Scientist: Which two sequences are we discussing? Residues are numbered sequentially along each chain.

Colleague: The target is a bacteriocin immunity protein from Lactobacillales, from a family that protects bacteria against bacteriocins. The binder is a nanobody.
Target: MAKNDKEIDILNDVINLLIQEDLTTDERSILQLAKQRLERHLYFPRIISDLEQSFTPLAMQQKLSKSLSPLYLKITSQEFKNKYQGFGYGLGMNFGGGGGNF
Starting binder: QVQLQESGGGLVQAGGSLRLSCAASGTIFDVIFTGWYRQAPGKEREFVAAILSSGSTYYADSVKGRFTISRDNAKNTVYLQMNSLKPEDTAVYYCAVFGKSIRGNQLTNYWGQGTQVTVSS

Folding the sequences together gives this model.
């Protein structure tokens, strides 16, 4: 797997979050696992998918810590998914279109 | 700014069904998910169901198997089909959109006005 600047960017985001005091125990555990996987150079799209899946229920319950919002928004954005998750995106026009639509 | 309008609420007997609609209009930001929430008198608003932009769906345990969230892209409308209704489902149901503002650093949300669902015994 080729490394790129985005993998390093995400690792830095995770490290910076782990030094903050306002995360819940569950959020900290999620980030610790992601950090370990990023440092071991495991498959980046899977690491991101698992982060999204772990944080999405917290966001839906309105329990995601505010410090995590920038990372969550980054990994769930259509631009990021198109570039770093390997998925095609006929799906993005439904509700994920850029400003100007629902 | 996005505007959300819920419809389809009403009075129904236990065991019955209702279909709620959430129509969106106005200025749109990057949507991550659209959800249904409910608030019974004297209680906090609670999560019911959501659909991500990808189409994946999530449900609260209390409604799994009875409620179905869906989306009609042509109408900018999200639906909540509620079957096998129970008196405990009585609440004001709110539609909410969660997404990224133009400035892009925090998760933001917009809420509809709510629609009353009353399930009688």
């Amino acid at each position: 797997m080729a490394k790129n600047d985005k993998e390093i960017d995400i690792l830095n985001d995770v490290i910076n979050l782990l030094i903050q005091e306002d995360l819940t125990t569950d959020e900290r555990s999620i980030l610790q696992l992601a950090k370990q996987r990023l440092e071991r150079h495991l498959y980046f799209p899977r690491i991101i998918s698992d982060l999204e899946q772990s944080f999405t229920p917290l966001a839906m319950q309105q329990k995601l810590s505010k410090s995590l919002s920038p990372l969550y928004l980054k990994i769930t954005s259509q631009e990021f998914k198109n570039k770093y998750q390997g998925f095609g995106y006929g799906l993005g026009m439904n509700f994920g279109g850029g400003g100007g639509n629902f | 700014q996005v505007q959300l309008q819920e419809s389809g609420g009403g009075l129904v007997q236990a065991g019955g069904s209702l279909r709620l609609s959430c129509a969106a209009s106005g200025t749109i930001f990057d949507v991550i998910f659209t959800g249904w929430y409910r608030q019974a008198p004297g209680k906090e608003r609670e999560f019911v169901a959501a659909i991500l932009s990808s189409g994946s769906t999530y449900y609260a345990d209390s409604v799994k198997g009875r409620f179905t969230i869906s989306r009609d892209n042509a109408k900018n409308t999200v639906y909540l089909q509620m079957n096998s209704l129970k008196p405990e489902d009585t609440a004001v149901y709110y539609c909410a959109v969660f997404g990224k503002s133009i400035r892009g650093n925090q998760l933001t949300n917009y809420w509809g006005q709510g629609t009353q669902v009353t399930v009688s015994s």

Scientist: Where does the binder sit?

Colleague: On a mostly greasy patch built from two helical stretches, around target Thr56 to Gln61 and Lys66 to Lys81, plus the tail from Gly99 to Phe102. Binder Phe33, Ala50, Leu52 and Tyr58 surround target Met60, Lys100 and Leu107 cover Leu73, and Ala24 and Val97 meet Phe102. The structures and binding effects we discuss are all inferred by computation, not observed in experiments.

Scientist: The starting binder is the first baseline. Take A50Y, in CDR2, where the small Ala50 packs against target Met60. What is its impact on binding strength?

Colleague: Predicted binding strength decreases, by a large margin, so the baseline stays. The model gives no reliable placement for Tyr50. A bulky ring probably doesn't fit where a methyl group did.

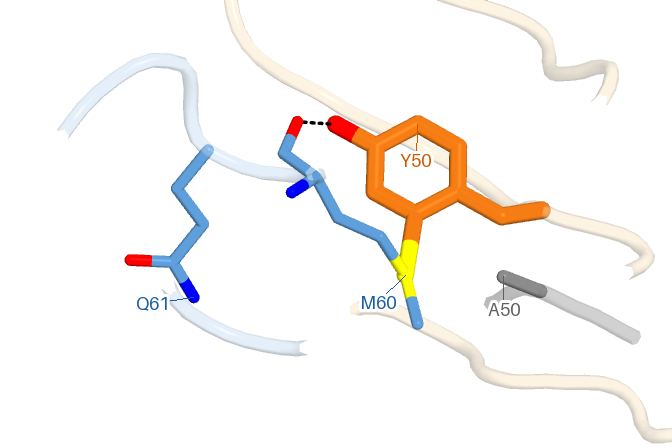
Close-up of A50Y, with the old side chain in gray, the new one in orange, and target Met60 and Gln61 in blue. Dashes in these pictures mark polar contacts in a single prediction; a bond that most other predictions lack is treated as absent in the text.

Scientist: Next is V97Y, in CDR3. Val97 nestles against target Phe102. Is the substitution likely to make the binder stickier?

Colleague: No, it is predicted to be less sticky, and the baseline is kept. Tyr97 holds no steady contact with the target, and binder Phe47 loses its contact with Gln61. The larger, more polar side chain seems a poor replacement for a compact greasy one.

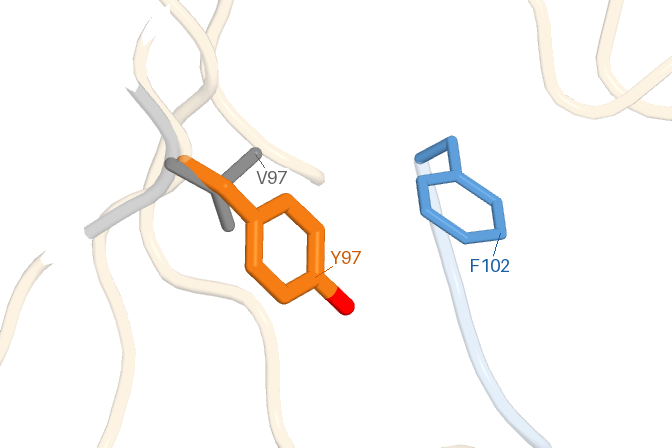
Close-up of V97Y beside target Phe102.

Scientist: And F33W, in CDR1? Phe33 lies against target Ala59 and Met60. A help, a hindrance, or neither?

Colleague: A hindrance, the predictions say, and a large one; the baseline stands. Trp33 keeps both contacts and adds Tyr72, while binder Asp30 gains a side-chain hydrogen bond to the backbone of Gln78. But Ile32 loses Tyr72, and Phe98 and Trp111 both lose Gln62. The bigger ring may crowd its neighbors.

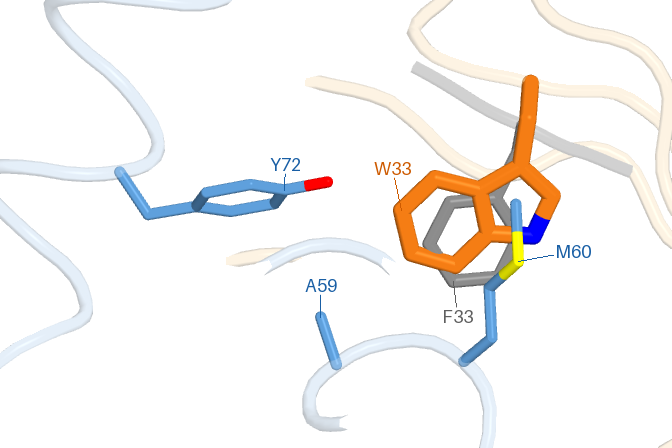
Close-up of F33W with target Ala59, Met60 and Tyr72.

Scientist: The next mutant combines G26N and F33L in CDR1 with G99L in CDR3. Gly26 has no steady contact, Phe33 covers Ala59 and Met60, and Gly99 only grazes Leu73. What happens to binding strength?

Colleague: It is predicted to decrease greatly, so nothing is carried forward. Leu33 keeps Met60 but not Ala59, and neither Asn26 nor Leu99 makes steady contact. The binder shifts, and Leu52 leaves Met60. Losing the aromatic ring at 33 may contribute, but the three substitutions can't be separated.

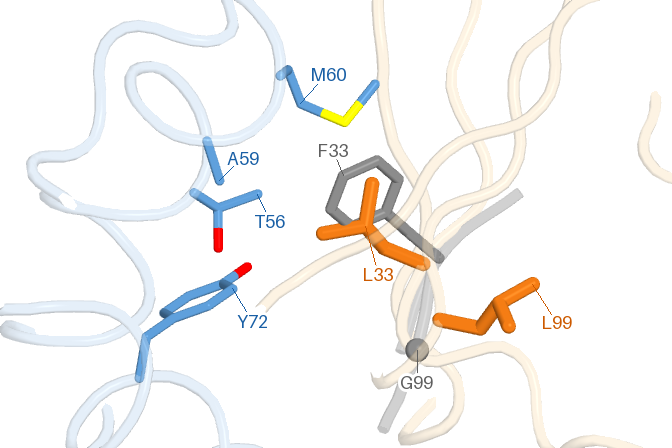
Close-up of F33L and G99L with target Thr56, Ala59, Met60 and Tyr72.

Scientist: What about L107F, in CDR3, where Leu107 rests on target Leu73? Stickier?

Colleague: Likely unchanged, by the predictions, and the baseline stays. Phe107 reaches Ala59 and Tyr72 as well as Leu73, and the binder shifts a little. Both side chains are greasy, so the site plausibly accepts either; the extra contacts bring no predicted gain.

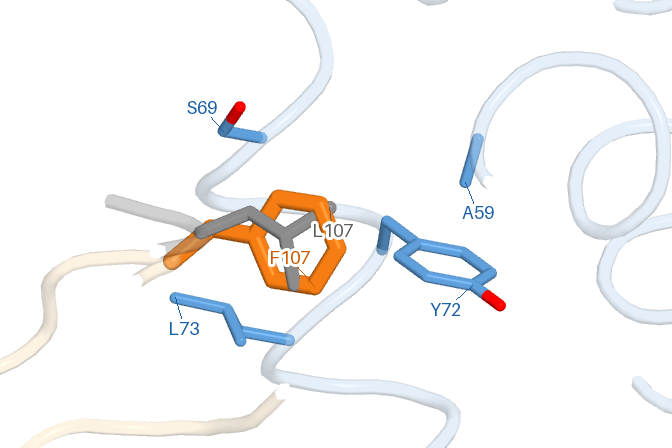
Close-up of L107F with target Ala59, Ser69, Tyr72 and Leu73.

Scientist: Now T34D, in CDR1. Thr34 makes only slight contact with target Phe102. Your verdict?

Colleague: A hindrance, as modelled, so the baseline is unchanged. Asp34 has no steady contact, and with a shift in the pose Phe47 loses Gln61 and Leu52 loses Met60. A negative charge is probably unwelcome beside an aromatic ring.

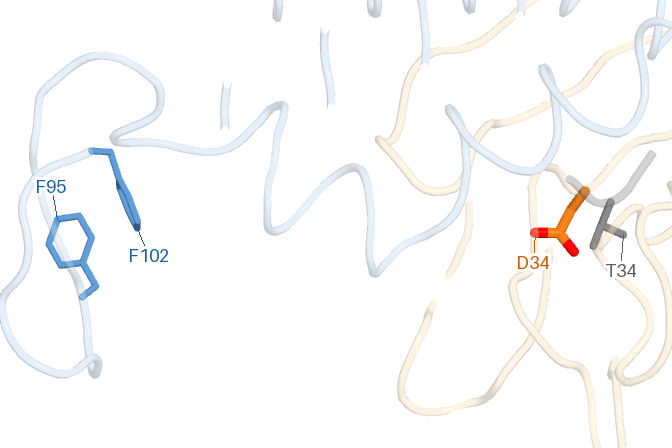
Close-up of T34D with target Phe95 and Phe102.

Scientist: Another triple mutant: V31A in CDR1, Y58D in CDR2 and G99R in CDR3. Val31 brushes Phe102, Tyr58 packs on Thr56 and Met60, and Gly99 grazes Leu73. How does binding strength respond?

Colleague: The computed strength falls sharply, and the baseline remains. Asp58 keeps Met60 but loses Thr56, while Ala31 and Arg99 hold nothing steadily. Phe98 also loses Gln62. Swapping an aromatic ring for a small charged group at 58 is a plausible cost, though the others could share the blame.

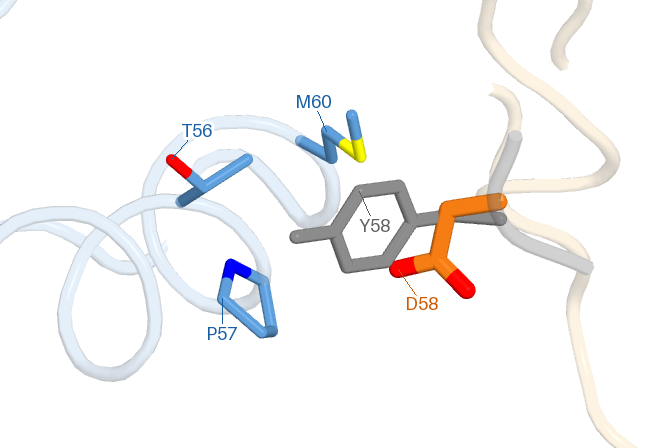
Close-up of Y58D with target Thr56, Pro57 and Met60.

Scientist: Consider G104S, in CDR3. Gly104 barely reaches target Leu73. Does serine make the binder stickier?

Colleague: Yes, it is predicted to be stickier, and G104S joins the baseline. Ser104 itself has no steady contact. Nearby, though, Asn105 now packs on Pro70 and the Gln106 side chain hydrogen-bonds to the backbone of Lys66; farther off, Arg71 does the same to Phe102. Serine is less flexible than glycine, which may steady the loop.

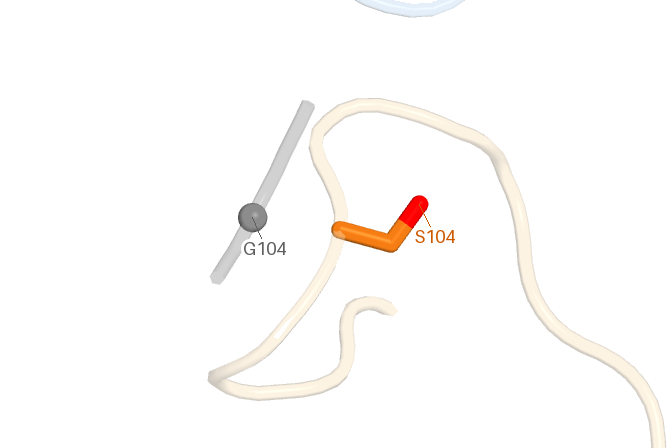
Close-up of G104S, with no target residue close enough to be drawn.

Scientist: On that new baseline, try I28P and F33S in CDR1 with F98Y in CDR3. Ile28 has no steady contact here, Phe33 covers Ala59 and Met60, and Phe98 packs on Gln62. Help or hindrance?

Colleague: A large hindrance, by prediction; the baseline holds. Ser33 keeps only Met60. Tyr98 moves to Ala59, Met60 and Tyr72, but the pose shifts, Phe47 and Leu52 both lose Met60, and Leu4 loses Phe102. Small, polar serine probably fills the greasy site poorly, though the trio can't be untangled.

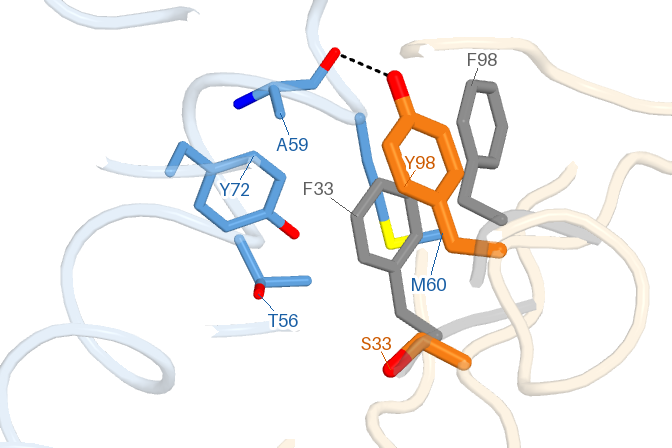
Close-up of F98Y and F33S, the old binder laid onto the new pose, with target Thr56, Ala59, Met60 and Tyr72.

Scientist: N109A is also in CDR3, but Asn109 has no steady target contact. Does binding strength change?

Colleague: It is predicted to increase, so N109A joins G104S in the baseline. Ala109 doesn't touch the target either, and no other contact changes. The contacts simply don't explain this gain.

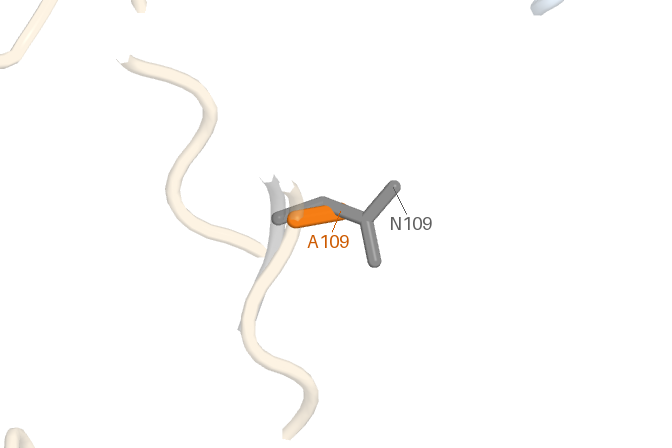
Close-up of N109A, with no target residue close enough to be drawn.

Scientist: Then three in CDR1: I28S, I32L and F33Y. Ile28 lightly touches Gly100, Ile32 packs on Tyr72 and Thr76, and Phe33 on Ala59 and Met60. Stickier?

Colleague: No, much less sticky in the predictions, and the baseline is retained. Leu32 keeps its contacts, and Tyr33 keeps its own while adding a side-chain hydrogen bond to the backbone of Ala59. Ser28 loses its touch. Adding polar groups at 28 and 33 may cost more than that bond repays, but we can't tell which substitution dominates.

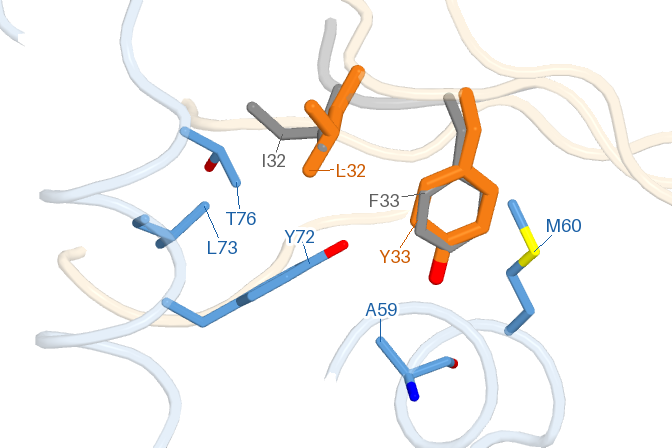
Close-up of F33Y and I32L with target Ala59, Met60, Tyr72, Leu73 and Thr76.

Scientist: K100L, in CDR3? Lys100 lies along target Leu73.

Colleague: A hindrance, and a large one as computed, so the baseline stays. Leu100 still packs on Leu73, yet Gln106 loses its packing on Lys66. Greasy contact evidently isn't the whole story. The lost positive charge may matter, but the contacts show no partner for it.

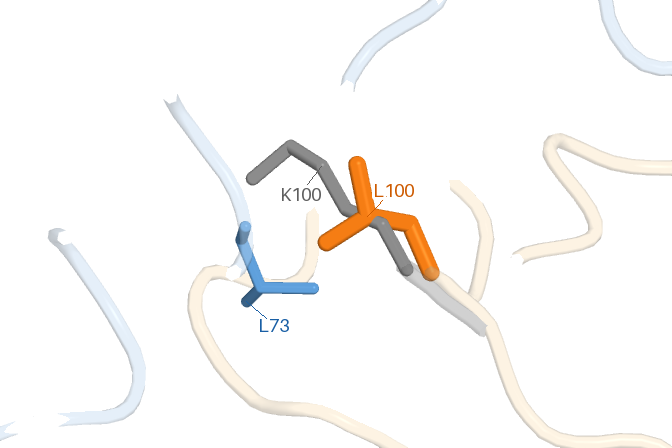
Close-up of K100L with target Leu73.

Scientist: I28L on its own, in CDR1, where Ile28 just touches Gly100. What is its impact?

Colleague: Predicted binding strength is unaffected, and the baseline keeps Ile28. Leu28 packs on Gly100 and Asn101, and nearby Arg71 and Asn73 gain contacts with Phe102 and Asn101. The two side chains are alike in size and greasiness, which fits a neutral result.

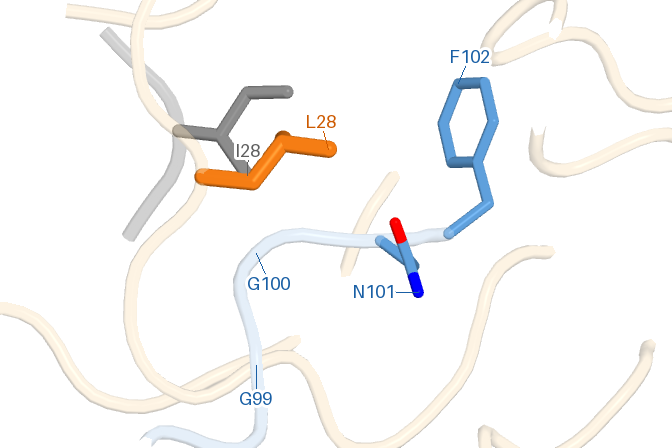
Close-up of I28L with target Gly99, Gly100, Asn101 and Phe102.

Scientist: Next, D30Y and I32V in CDR1 with S53R in CDR2. Asp30 and Ser53 have no steady contacts; Ile32 packs on Tyr72 and Thr76. Is the binder likely to be stickier?

Colleague: Yes, stickier by prediction, and all three enter the baseline. The Tyr30 side chain hydrogen-bonds to the backbone of Leu73 and packs on Leu73 and Ser77. Arg53 hydrogen-bonds to the backbone of Thr76 and to Gln78. Val32 keeps the old contacts, though Thr34 and Val78 lose Phe102. Longer side chains reaching idle ground probably help, but no single substitution earns the credit.

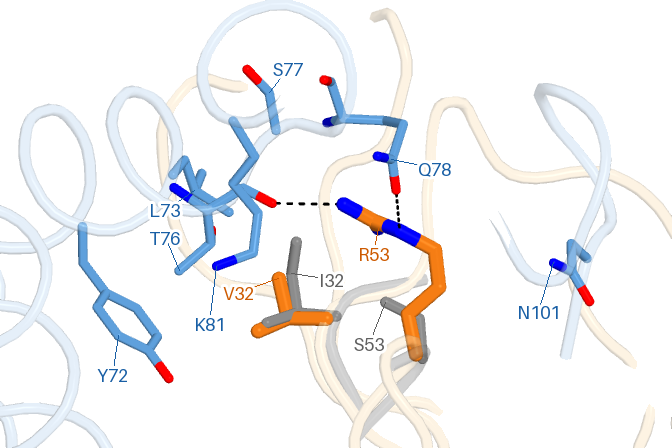
Close-up of I32V and S53R with target Tyr72, Leu73, Thr76, Ser77, Gln78, Lys81 and Asn101.

Scientist: And S54D, next door in CDR2? Ser54 has no steady contact.

Colleague: Neither help nor hindrance, the predictions suggest, so the baseline keeps Ser54. Asp54 makes no steady contact either, so its charge probably has little to act on.

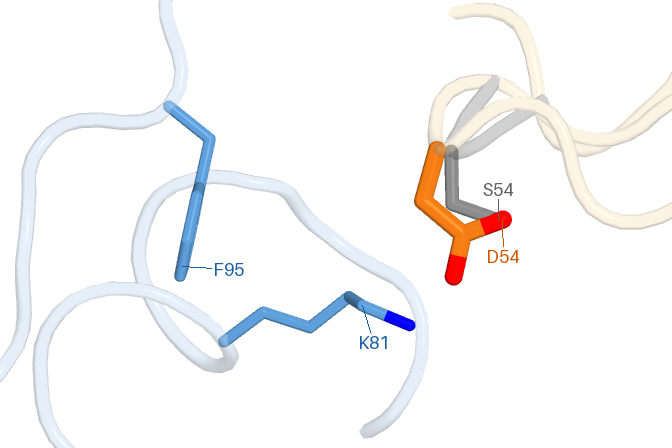
Close-up of S54D with target Lys81 and Phe95.

Scientist: Now Y30T and V31L in CDR1 with L107F in CDR3. Tyr30 holds Leu73 and Ser77, Val31 packs on Phe102, and Leu107 packs on Tyr72 with a backbone hydrogen bond to Ser69. What becomes of binding strength?

Colleague: It is predicted to decrease, so the baseline stands. Thr30 loses every steady contact, and Gln106 loses its hydrogen bond to Lys66. Leu31 keeps Phe102, and Phe107 keeps its contacts while adding Ala59. The shorter side chain at 30 is a plausible cause, since L107F alone looks neutral in the starting binder, but V31L is never tested alone.

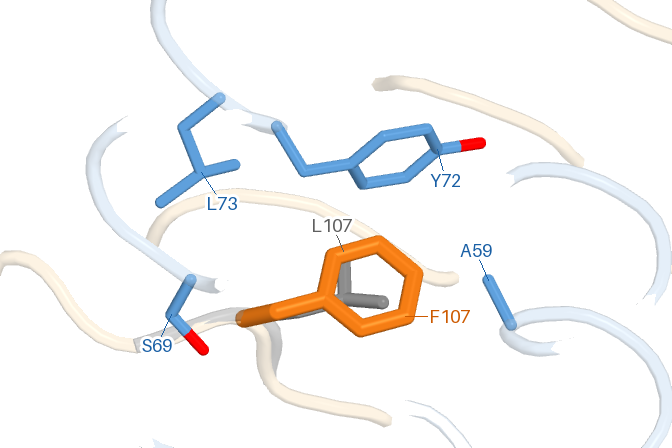
Close-up of L107F with target Ala59, Ser69, Tyr72 and Leu73.

Scientist: So which design is best overall?

Colleague: The baseline with G104S, N109A, D30Y, I32V and S53R, predicted to bind far better than the starting binder.
Final binder: QVQLQESGGGLVQAGGSLRLSCAASGTIFYVVFTGWYRQAPGKEREFVAAILRSGSTYYADSVKGRFTISRDNAKNTVYLQMNSLKPEDTAVYYCAVFGKSIRSNQLTAYWGQGTQVTVSS

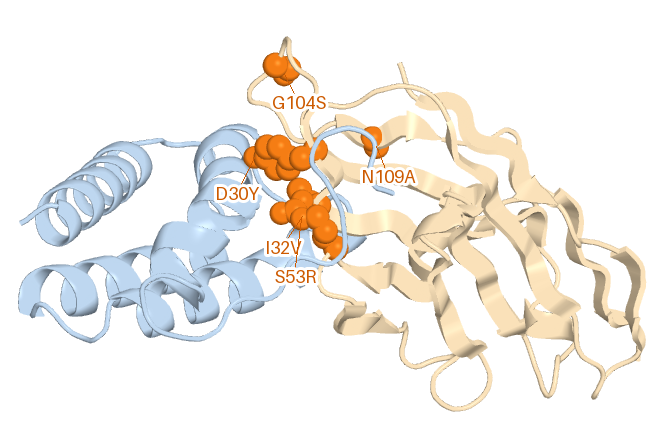
The whole final complex, target in pale blue and binder in pale orange, with side chains that differ from the start as orange spheres.

Scientist: What does this target want from a binder?

Colleague: The predictions favor a greasy core around Met60, with phenylalanine at 33: tryptophan alone is much worse there, and the mutants with leucine, serine or tyrosine all do badly, though in company. Position 50 wants something small. Tyr58 looks worth keeping, on less certain evidence.

Around Phe102, they favor compact, greasy Val97 over tyrosine, and uncharged Thr34 over aspartate. Position 28 accepts isoleucine or leucine; the mutants with proline or serine there fare badly, but never in isolation.

Along the helix from Ser69 to Gln78, Lys100 should stay, while 107 takes leucine or phenylalanine. Long side chains that can both pack and hydrogen-bond, such as Tyr30 and Arg53, look useful at the edge, with the caveat that they arrive together with I32V. Gly104 and Asn109 show that residues without firm contacts can still matter, whereas Ser54 seems indifferent to a charge.

Avoid bulk at 50 and 97, a negative charge at 34, and trading away Lys100. And don't just count contacts: F33W gains some and is still predicted to be much worse.